Nanobody variants against a Myb-like domain-containing protein

The target is a Myb-like domain-containing protein from Mesangiospermae.

Target sequence: MSSSQSQGSTGTWTAKQNKAFEKALAVYDMDTPDRWSNIAKAVGGNKTAEEVKRHYDILVHDILFIESGGVPFPNYKDH

Starting nanobody, numbered sequentially rather than by an antibody scheme: QVQLQESGGGLVQAGGSLRLSCAASGTTVRGRDFGWYRQAPGKEREFVATINNDDITYYADSVKGRFTISRDNAKNTVYLQMNSLKPEDTAVYYCAVVMPDGGLRLYWGQGTQVTVSS

This is the structural model for those sequences.
């Protein structure tokens, strides 16, 4: 089976998209109206505001709980 | 330069309360992701509480119902209210903030000692 599946590049984050995301975080701070929509536009690749916010939350979770020496949580199924 | 300064630690009897403060400079506390952590002698540093950019909070099981993380944007300070303290809460307490600095990075305060006597 395997019909594929191409999850396509929109289902994963390329290095270029992650770089754009990091730059956009500095530009569109917590005071920016529609912050996540603006970051999504900067990232491109048809990423939605919801996908961008989820990406941020996953990265923040990793930093707050895994990289800080906190108690590990079970891995998420998604990448 | 982002700097975090913890204060409010000290000696307290079991059952007592303390409020720790984490005063920030070089950044605002509003809309940032903060955590409190603690390290007892001979133990690994452990997570205590976090407050994310949406003000959603999480707590370690050992402190749920007793500790509350909050922020005061006017004072640019994050707090940890610690109630019903137990001797096992004895540790150095650290605050930390996630900053978008070449990626996402964690910046740490210097810590404040909390000692709970029985």
């Amino acid at each position: 089976m395997s019909s594929s599946q191409s999850q396509g590049s929109t289902g994963t984050w390329t290095a270029k998209q992650n770089k754009a995301f990091e730059k956009a975080l500095a530009v569109y701070d917590m005071d920016t109206p529609d912050r996540w929509s603006n970051i999504a536009k900067a990232v491109g690749g048809n990423k939605t505001a919801e996908e961008v916010k989820r990406h941020y939350d996953i990265l923040v979770h990793d930093i707050l709980f895994i990289e800080s020496g906190g108690v590990p949580f079970p891995n998420y199924k998604d990448h | 330069q982002v700097q975090l300064q913890e204060s409010g630690g000290g000696l307290v009897q079991a059952g007592g309360s303390l409020r720790l403060s984490c005063a920030a400079s070089g950044t605002t506390v509003r809309g940032r992701d903060f955590g409190w952590y603690r390290q007892a002698p001979g133990k690994e540093r452990e997570f205590v509480a976090t407050i994310n950019n949406d003000d959603i909070t999480y707590y370690a099981d050992s402190v749920k119902g007793r500790f509350t993380i909050s922020r005061d944007n006017a004072k640019n300070t994050v707090y940890l209210q610690m109630n019903s303290l137990k001797p096992e809460d004895t540790a150095v307490y650290y605050c930390a903030v996630v900053m978008p600095d070449g990626g996402l990075r964690l910046y740490w305060g210097q810590g404040t000692q909390v000692t709970v006597s029985s």

All structures and binding effects described here are computed predictions, and none has been measured in a laboratory.

Variant 1 carries Leu106→Phe in CDR3 and is predicted to be deleterious relative to the starting design. The leucine rests against target Ile63. The phenylalanine keeps that contact and also reaches target Leu64 and Ser68, so touching more of the target does not in itself help. A rigid ring may fit the end of this helix less comfortably than an aliphatic side chain. The starting design remains the running best.

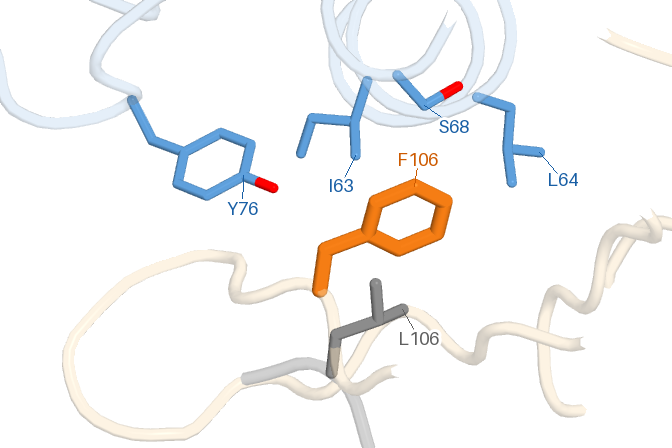
Leu106→Phe, with the old side chain in gray, the new one in orange, and target Ile63, Leu64, Ser68 and Tyr76 in blue. Dashes in these pictures mark polar contacts in a single prediction; the description keeps to bonds found in a majority of the models.

Variant 2 combines Gly31→Ser in CDR1 with Pro100→Leu, Gly102→Arg and Gly103→Gln in CDR3, and the set is predicted to be deleterious. Where the proline meets only target Leu25, Leu100 adds Tyr56, Leu59 and Ile63. Binder Ser31 settles against target Met30, and binder Asp101 against target Ala26. However, binder Leu104 loses target Leu25, Leu59 and Ile63, so the new leucine may simply displace a neighbor. Arg102 and Gln103 find no lasting partner, whereas the glycines graze target Glu22. None of these mutations is kept.

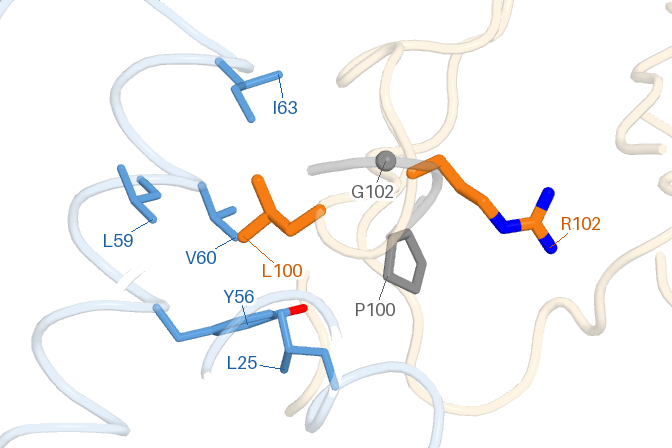
Pro100→Leu and Gly102→Arg, with target Leu25, Tyr56, Leu59, Val60 and Ile63.

Variant 3, Val98→Tyr in CDR3, is predicted to be deleterious. The valine sits against a hydrophobic patch of target Val60, Ile63 and Leu64. Tyrosine reaches target Tyr56 but gives up Leu64, and binder Leu104 comes away from target Leu25. The long aromatic side chain probably overshoots a space that suits valine, and it is dropped.

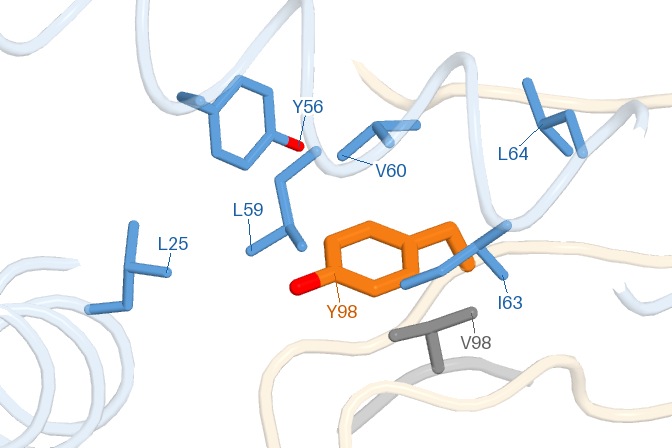
Val98→Tyr among target Leu25, Tyr56, Leu59, Val60, Ile63 and Leu64.

Variant 4 combines Arg30→Gln and Phe34→Leu in CDR1, Asn53→Ile in CDR2 and Pro100→Trp in CDR3, and is predicted to be beneficial. Trp100 extends the proline's contact with target Leu25 to Phe21, Glu22, Tyr56 and Leu59, spanning neighboring helices. Ile53 lies against target Trp36 and Tyr56, which the asparagine only skims. Gln30 trades the arginine's salt bridge with target Asp31 for contact with Met30, and Leu34 lacks the phenylalanine's faint touch on target Leu64.

The nanobody also repositions, with its Arg32 leaving target Met30 and its Leu104 leaving target Leu25. Better coverage of nonpolar surface plausibly outweighs these losses, though no single mutation can be given the credit. All four are carried forward in the new running best.

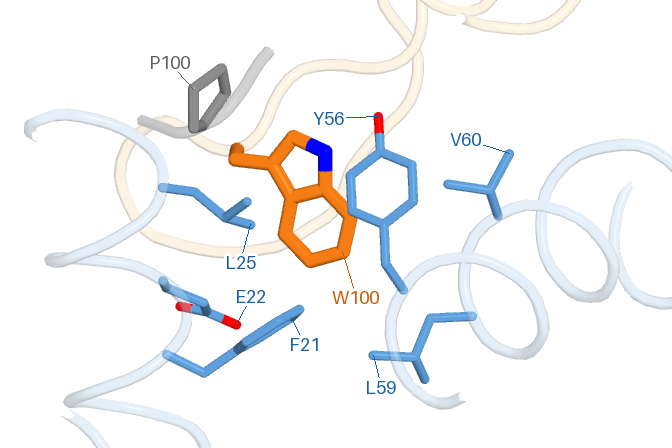
Pro100→Trp with target Phe21, Glu22, Leu25, Tyr56, Leu59 and Val60.

Variant 5 makes the CDR3 mutation Trp100→Leu, which is predicted to be neutral against the running best. Leucine covers only target Leu25 and Ala26, much less than the indole does, but binder Leu104 picks up target Leu25 and Tyr56. The two loop positions appear able to share this surface, so tryptophan is not essential in this background. The running best keeps Trp100.

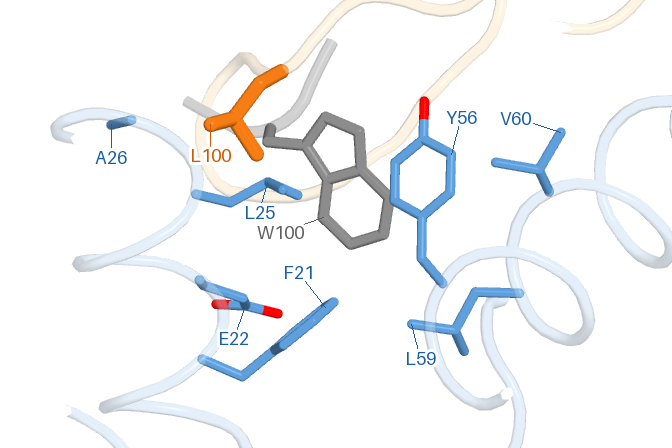
Trp100→Leu with target Phe21, Glu22, Leu25, Ala26, Tyr56 and Leu59.

In variant 6, Tyr58→Phe in CDR2 is predicted to be neutral. Either ring leans on target Phe65, which suggests that the aromatic ring supplies the contact and the hydroxyl adds little. Tyr58 stays in the binder.

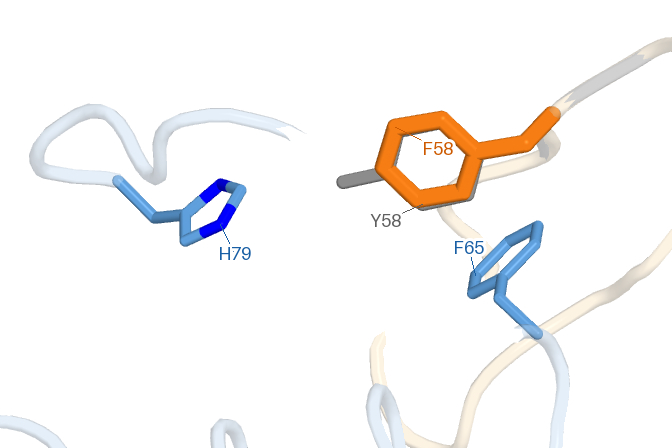
Tyr58→Phe near target Phe65 and His79, with the old binder laid onto the new pose.

Variant 7 carries Thr50→Phe in CDR2 and is predicted to be strongly deleterious. The threonine lies against target Leu64 and Phe65. With phenylalanine, the nanobody cannot be placed reliably on the target, so there are no new contacts to interpret. Although the neighbors are hydrophobic, there is probably too little room for a ring. The mutation is discarded.

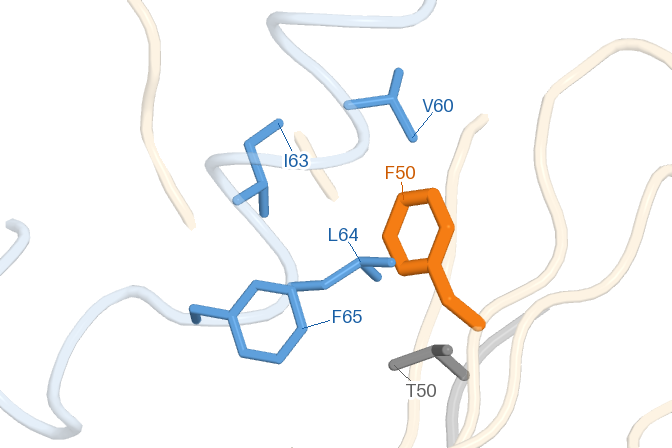
Thr50→Phe with target Val60, Ile63, Leu64 and Phe65.

Variant 8 changes all three CDRs through Asp33→Tyr, Thr50→Gln, Ile53→Trp and Trp100→Tyr, and is predicted to be strongly deleterious. In the running best, Asp33 hydrogen bonds to target Tyr56, binder Ile53 and Trp100 touch that same tyrosine, and binder Thr50 meets target Leu64 and Phe65. The variant yields no dependable binding arrangement. Removing the carboxylate while enlarging several side chains could disrupt the fit, but the causes cannot be separated. Nothing is carried forward.

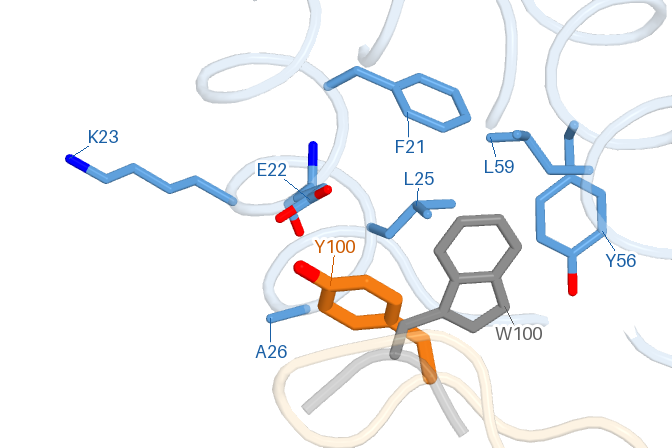
Trp100→Tyr with target Phe21, Glu22, Lys23, Leu25, Ala26, Tyr56 and Leu59.

Variant 9 brings together Gln30→Ser and Gly31→Ser in CDR1, Ile53→Pro in CDR2 and Trp100→Val in CDR3. The predicted effect is strongly deleterious. Ser30 lets go of target Met30, which Ser31 only brushes, and Pro53 loses target Trp36 and Tyr56. Val100 reaches just Leu25 and Ala26 on the target.

As the nanobody moves, its Asp33 loses both the hydrogen bond and the packing with target Tyr56, and its Asp54 loses the salt bridge to target Lys53. New contacts from binder Asp33 to target Leu64, and from binder Leu104 to target Leu25 and Tyr56, apparently do not compensate. Shrinking several side chains at once may unseat the polar pairs near them. The running best is unchanged.

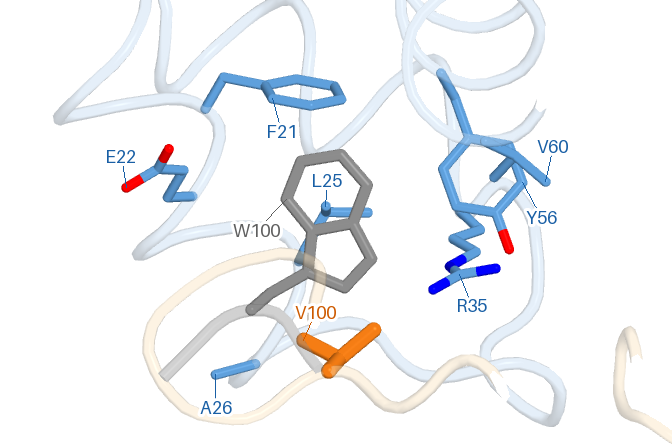
Trp100→Val with target Phe21, Glu22, Leu25, Ala26, Arg35, Tyr56 and Val60.

Variant 10, Gly31→Thr in CDR1, is predicted to be deleterious. Threonine turns a glancing contact with target Met30 into a fuller one, so the contacts do not explain the result. The loop may need the backbone freedom of glycine, which is retained.

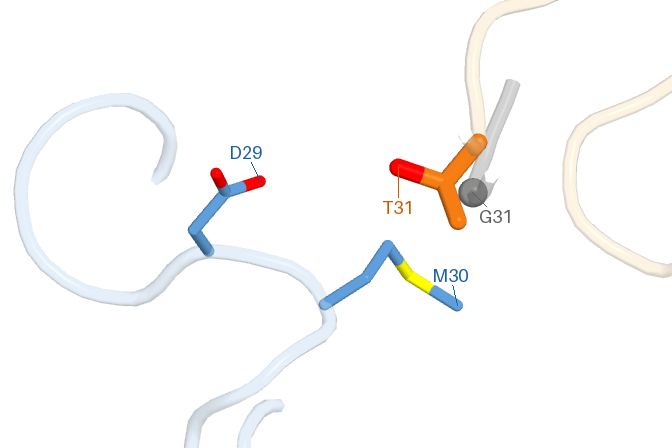
Gly31→Thr beside target Asp29 and Met30.

Variant 11 has Thr50→Val, Ile53→Glu and Asp54→Tyr in CDR2, plus Trp100→Ile in CDR3. Together they are predicted to be deleterious. Val50 preserves the contacts with target Leu64 and Phe65. Glu53 gives up the isoleucine's seat on target Trp36 and Tyr56, only skirting Arg35, Lys53 and Tyr56. Tyr54 removes a negative charge close to target Asp57 but replaces the salt bridge to target Lys53 with a hydrogen bond. Ile100 holds only target Leu25.

In the altered pose, binder Gln30 leaves target Met30, and binder Asp33 loses target Tyr56, hydrogen bond included, while gaining Leu64. Binder Leu104 and Leu106 gain target Tyr56 and Ser68, respectively. As in variant 9, poorer engagement around target Tyr56 is a plausible cause, and the set is dropped.

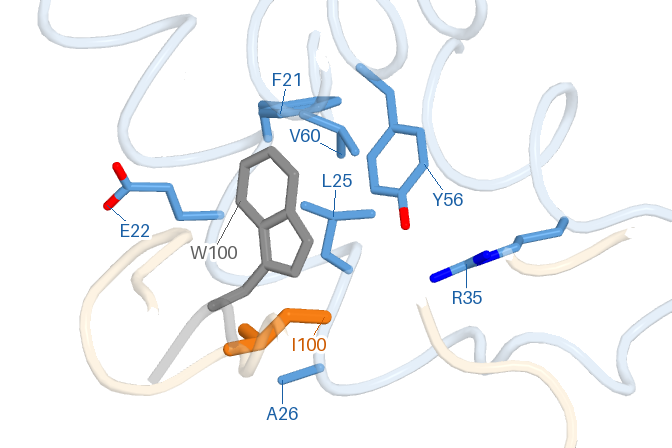
Trp100→Ile with target Phe21, Glu22, Leu25, Ala26, Arg35, Tyr56 and Val60.

Variant 12 carries Leu104→Ile in CDR3 and is predicted to be beneficial. Isoleucine keeps the leucine's contacts with target Leu59 and Ile63 and adds Val60. Nearby, binder Asp101 gains a backbone hydrogen bond to target Glu22. Since the two side chains are the same size, the gain probably comes from shape: branching closer to the backbone may fit the helix face better and help seat the loop. This variant becomes the running best.

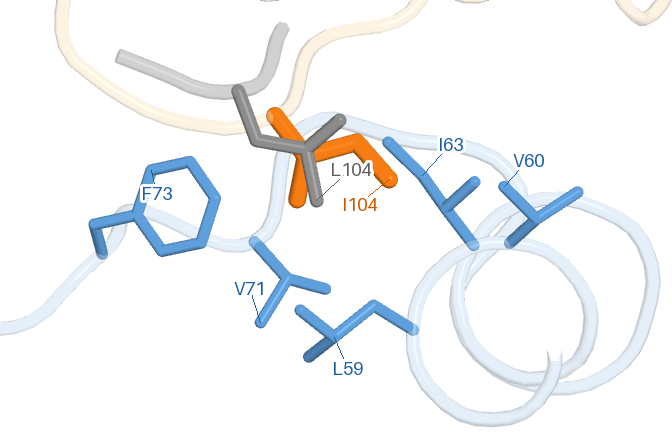
Leu104→Ile with target Leu59, Val60, Ile63, Val71 and Phe73.

In variant 13, Ile104→Pro at the same CDR3 position is predicted to be neutral. Proline still meets target Leu59 and Ile63 but no longer reaches Val60. Its ring may restrain the loop enough to offset the smaller contact. The running best keeps Ile104.

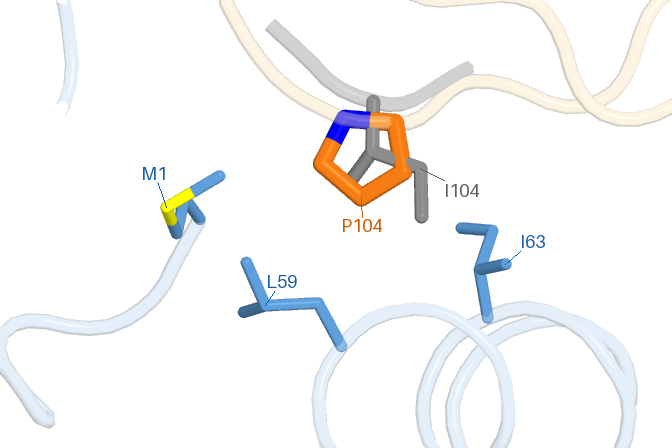
Ile104→Pro with target Met1, Leu59 and Ile63, the old binder superposed on the new pose.

Variant 14 makes the CDR3 mutation Val98→Ile, which is predicted to be strongly deleterious. In the running best, the valine touches target Ile63 and Leu64. Isoleucine adds target Val60, but the nanobody changes position, separating its Thr50 from target Phe65 and its Trp100 from target Phe21 and Glu22. One extra methylene seems to act as a wedge in the middle of the interface. Together with variant 3, this suggests little tolerance for anything larger than valine, which stays.

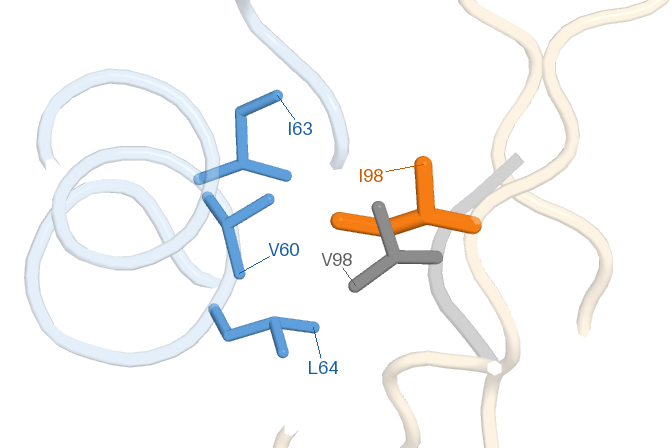
Val98→Ile against target Val60, Ile63 and Leu64.

Variant 15 combines Asp33→Tyr in CDR1, Thr50→Val and Tyr58→Trp in CDR2, and Val98→Trp in CDR3, and is predicted to be strongly deleterious. The original residues line the target helix along Tyr56, Val60, Ile63, Leu64 and Phe65. No trustworthy placement emerges for the variant. Crowding at binder position 98 would agree with the single mutations there, and losing the Asp33 carboxylate may contribute, but neither is isolated here. The set is discarded.

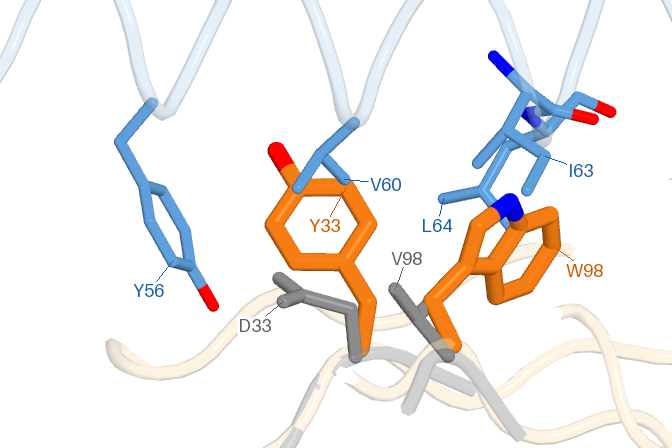
Asp33→Tyr and Val98→Trp with target Tyr56, Val60, Ile63 and Leu64, the variant laid onto the earlier design's pose.

Variant 16, Gly102→His in CDR3, is predicted to be neutral. The glycine makes a backbone hydrogen bond to target Glu22, whereas histidine has no persistent partner. Binder Trp100 also loses touch with that glutamate, and binder Asp101 loses its backbone hydrogen bond to it. These interactions may be worth little, perhaps because water can replace them. Gly102 is retained.

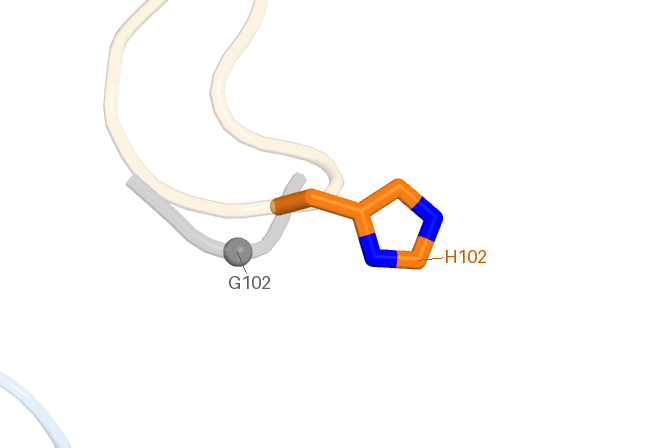
Gly102→His, with the old binder laid onto the new pose and no target residue near enough to be drawn.

Variant 17 applies Leu106→Phe in CDR3 to the present running best, and the predicted effect is strongly deleterious. Here the leucine contacts target Ile63 and Ser68, while phenylalanine contacts Ile63 and Leu64. The nanobody is displaced: its Thr50 loses target Phe65, its Val98 loses target Ile63, and its Asp101 loses the backbone hydrogen bond to target Glu22. The penalty is larger than in variant 1, possibly because this interface has less slack for a ring. Leu106 stays.

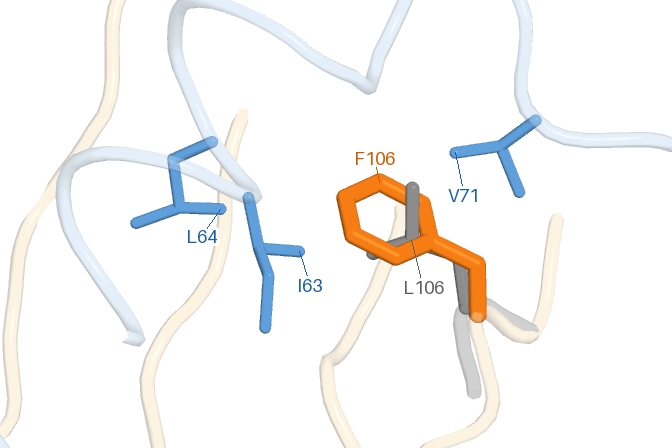
Leu106→Phe with target Ile63, Leu64 and Val71, the old binder superposed on the new pose.

Variant 18 carries Gln30→Phe in CDR1 and is predicted to be neutral. Both side chains lie against target Met30, and a change in pose brings binder Ile53 to that methionine as well. The site appears to accept a polar or an aromatic partner about equally, and the mutation is not adopted.

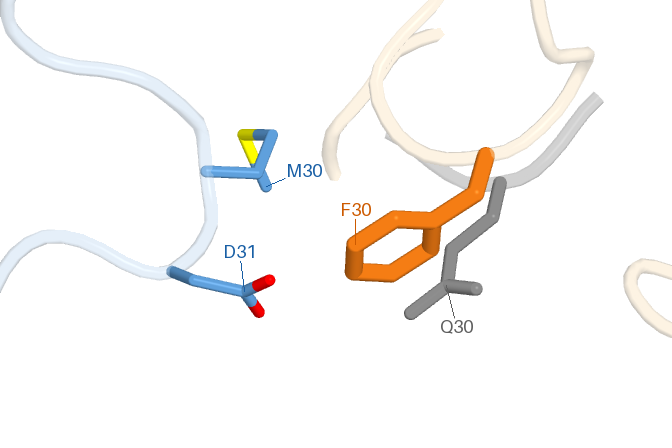
Gln30→Phe beside target Met30 and Asp31.

The overall best is variant 12, which carries Arg30→Gln, Phe34→Leu, Asn53→Ile, Pro100→Trp and Leu104→Ile. It is predicted to be a large improvement on the starting design, and its interface is modelled with confidence.

Final sequence: QVQLQESGGGLVQAGGSLRLSCAASGTTVQGRDLGWYRQAPGKEREFVATINIDDITYYADSVKGRFTISRDNAKNTVYLQMNSLKPEDTAVYYCAVVMWDGGIRLYWGQGTQVTVSS

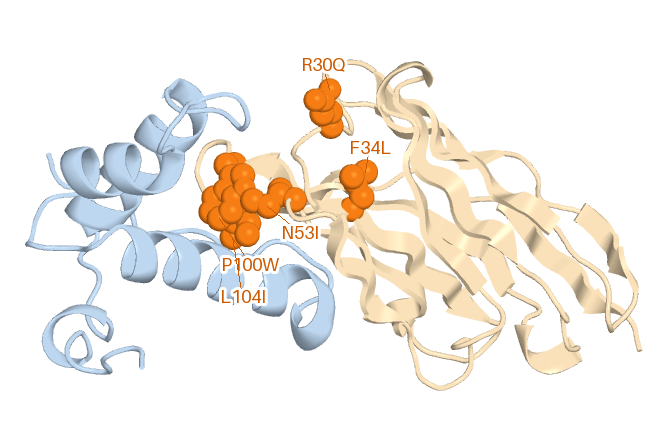
The whole final complex, with the target in pale blue, the binder in pale orange and the side chains that differ from the start as orange spheres.

The predictions favor a binder that meets the target's hydrophobic stretch of Leu59, Val60, Ile63, Leu64 and Phe65 with compact side chains: threonine at 50, valine at 98, isoleucine or proline at 104 and leucine at 106. Binder Phe47 and either tyrosine or phenylalanine at 58 cover target Phe65. In the framework, Tyr37 and Arg45 hydrogen bond to the target backbone at Leu64 and Ser68, respectively, and Trp108 rests on target Ser68, although no variant tests these framework residues.

Around target Leu25, Trp36 and Tyr56, the favored designs offer nonpolar surface through isoleucine at 53 and tryptophan or leucine at 100. They also keep the hydrogen bond from binder Asp33 to target Tyr56 and the salt bridge from binder Asp54 to target Lys53. Support for these preferences comes mostly from combined mutations. Binder positions 30 and 102 are more permissive, accepting phenylalanine and histidine, respectively.

The predictions argue against larger residues at binder position 98, phenylalanine at 50 or 106, threonine in place of Gly31, and combinations that pull binder Asp33 away from target Tyr56. On this target they reward a close fit over bulk, since a larger side chain that gains a contact locally often costs others across the interface.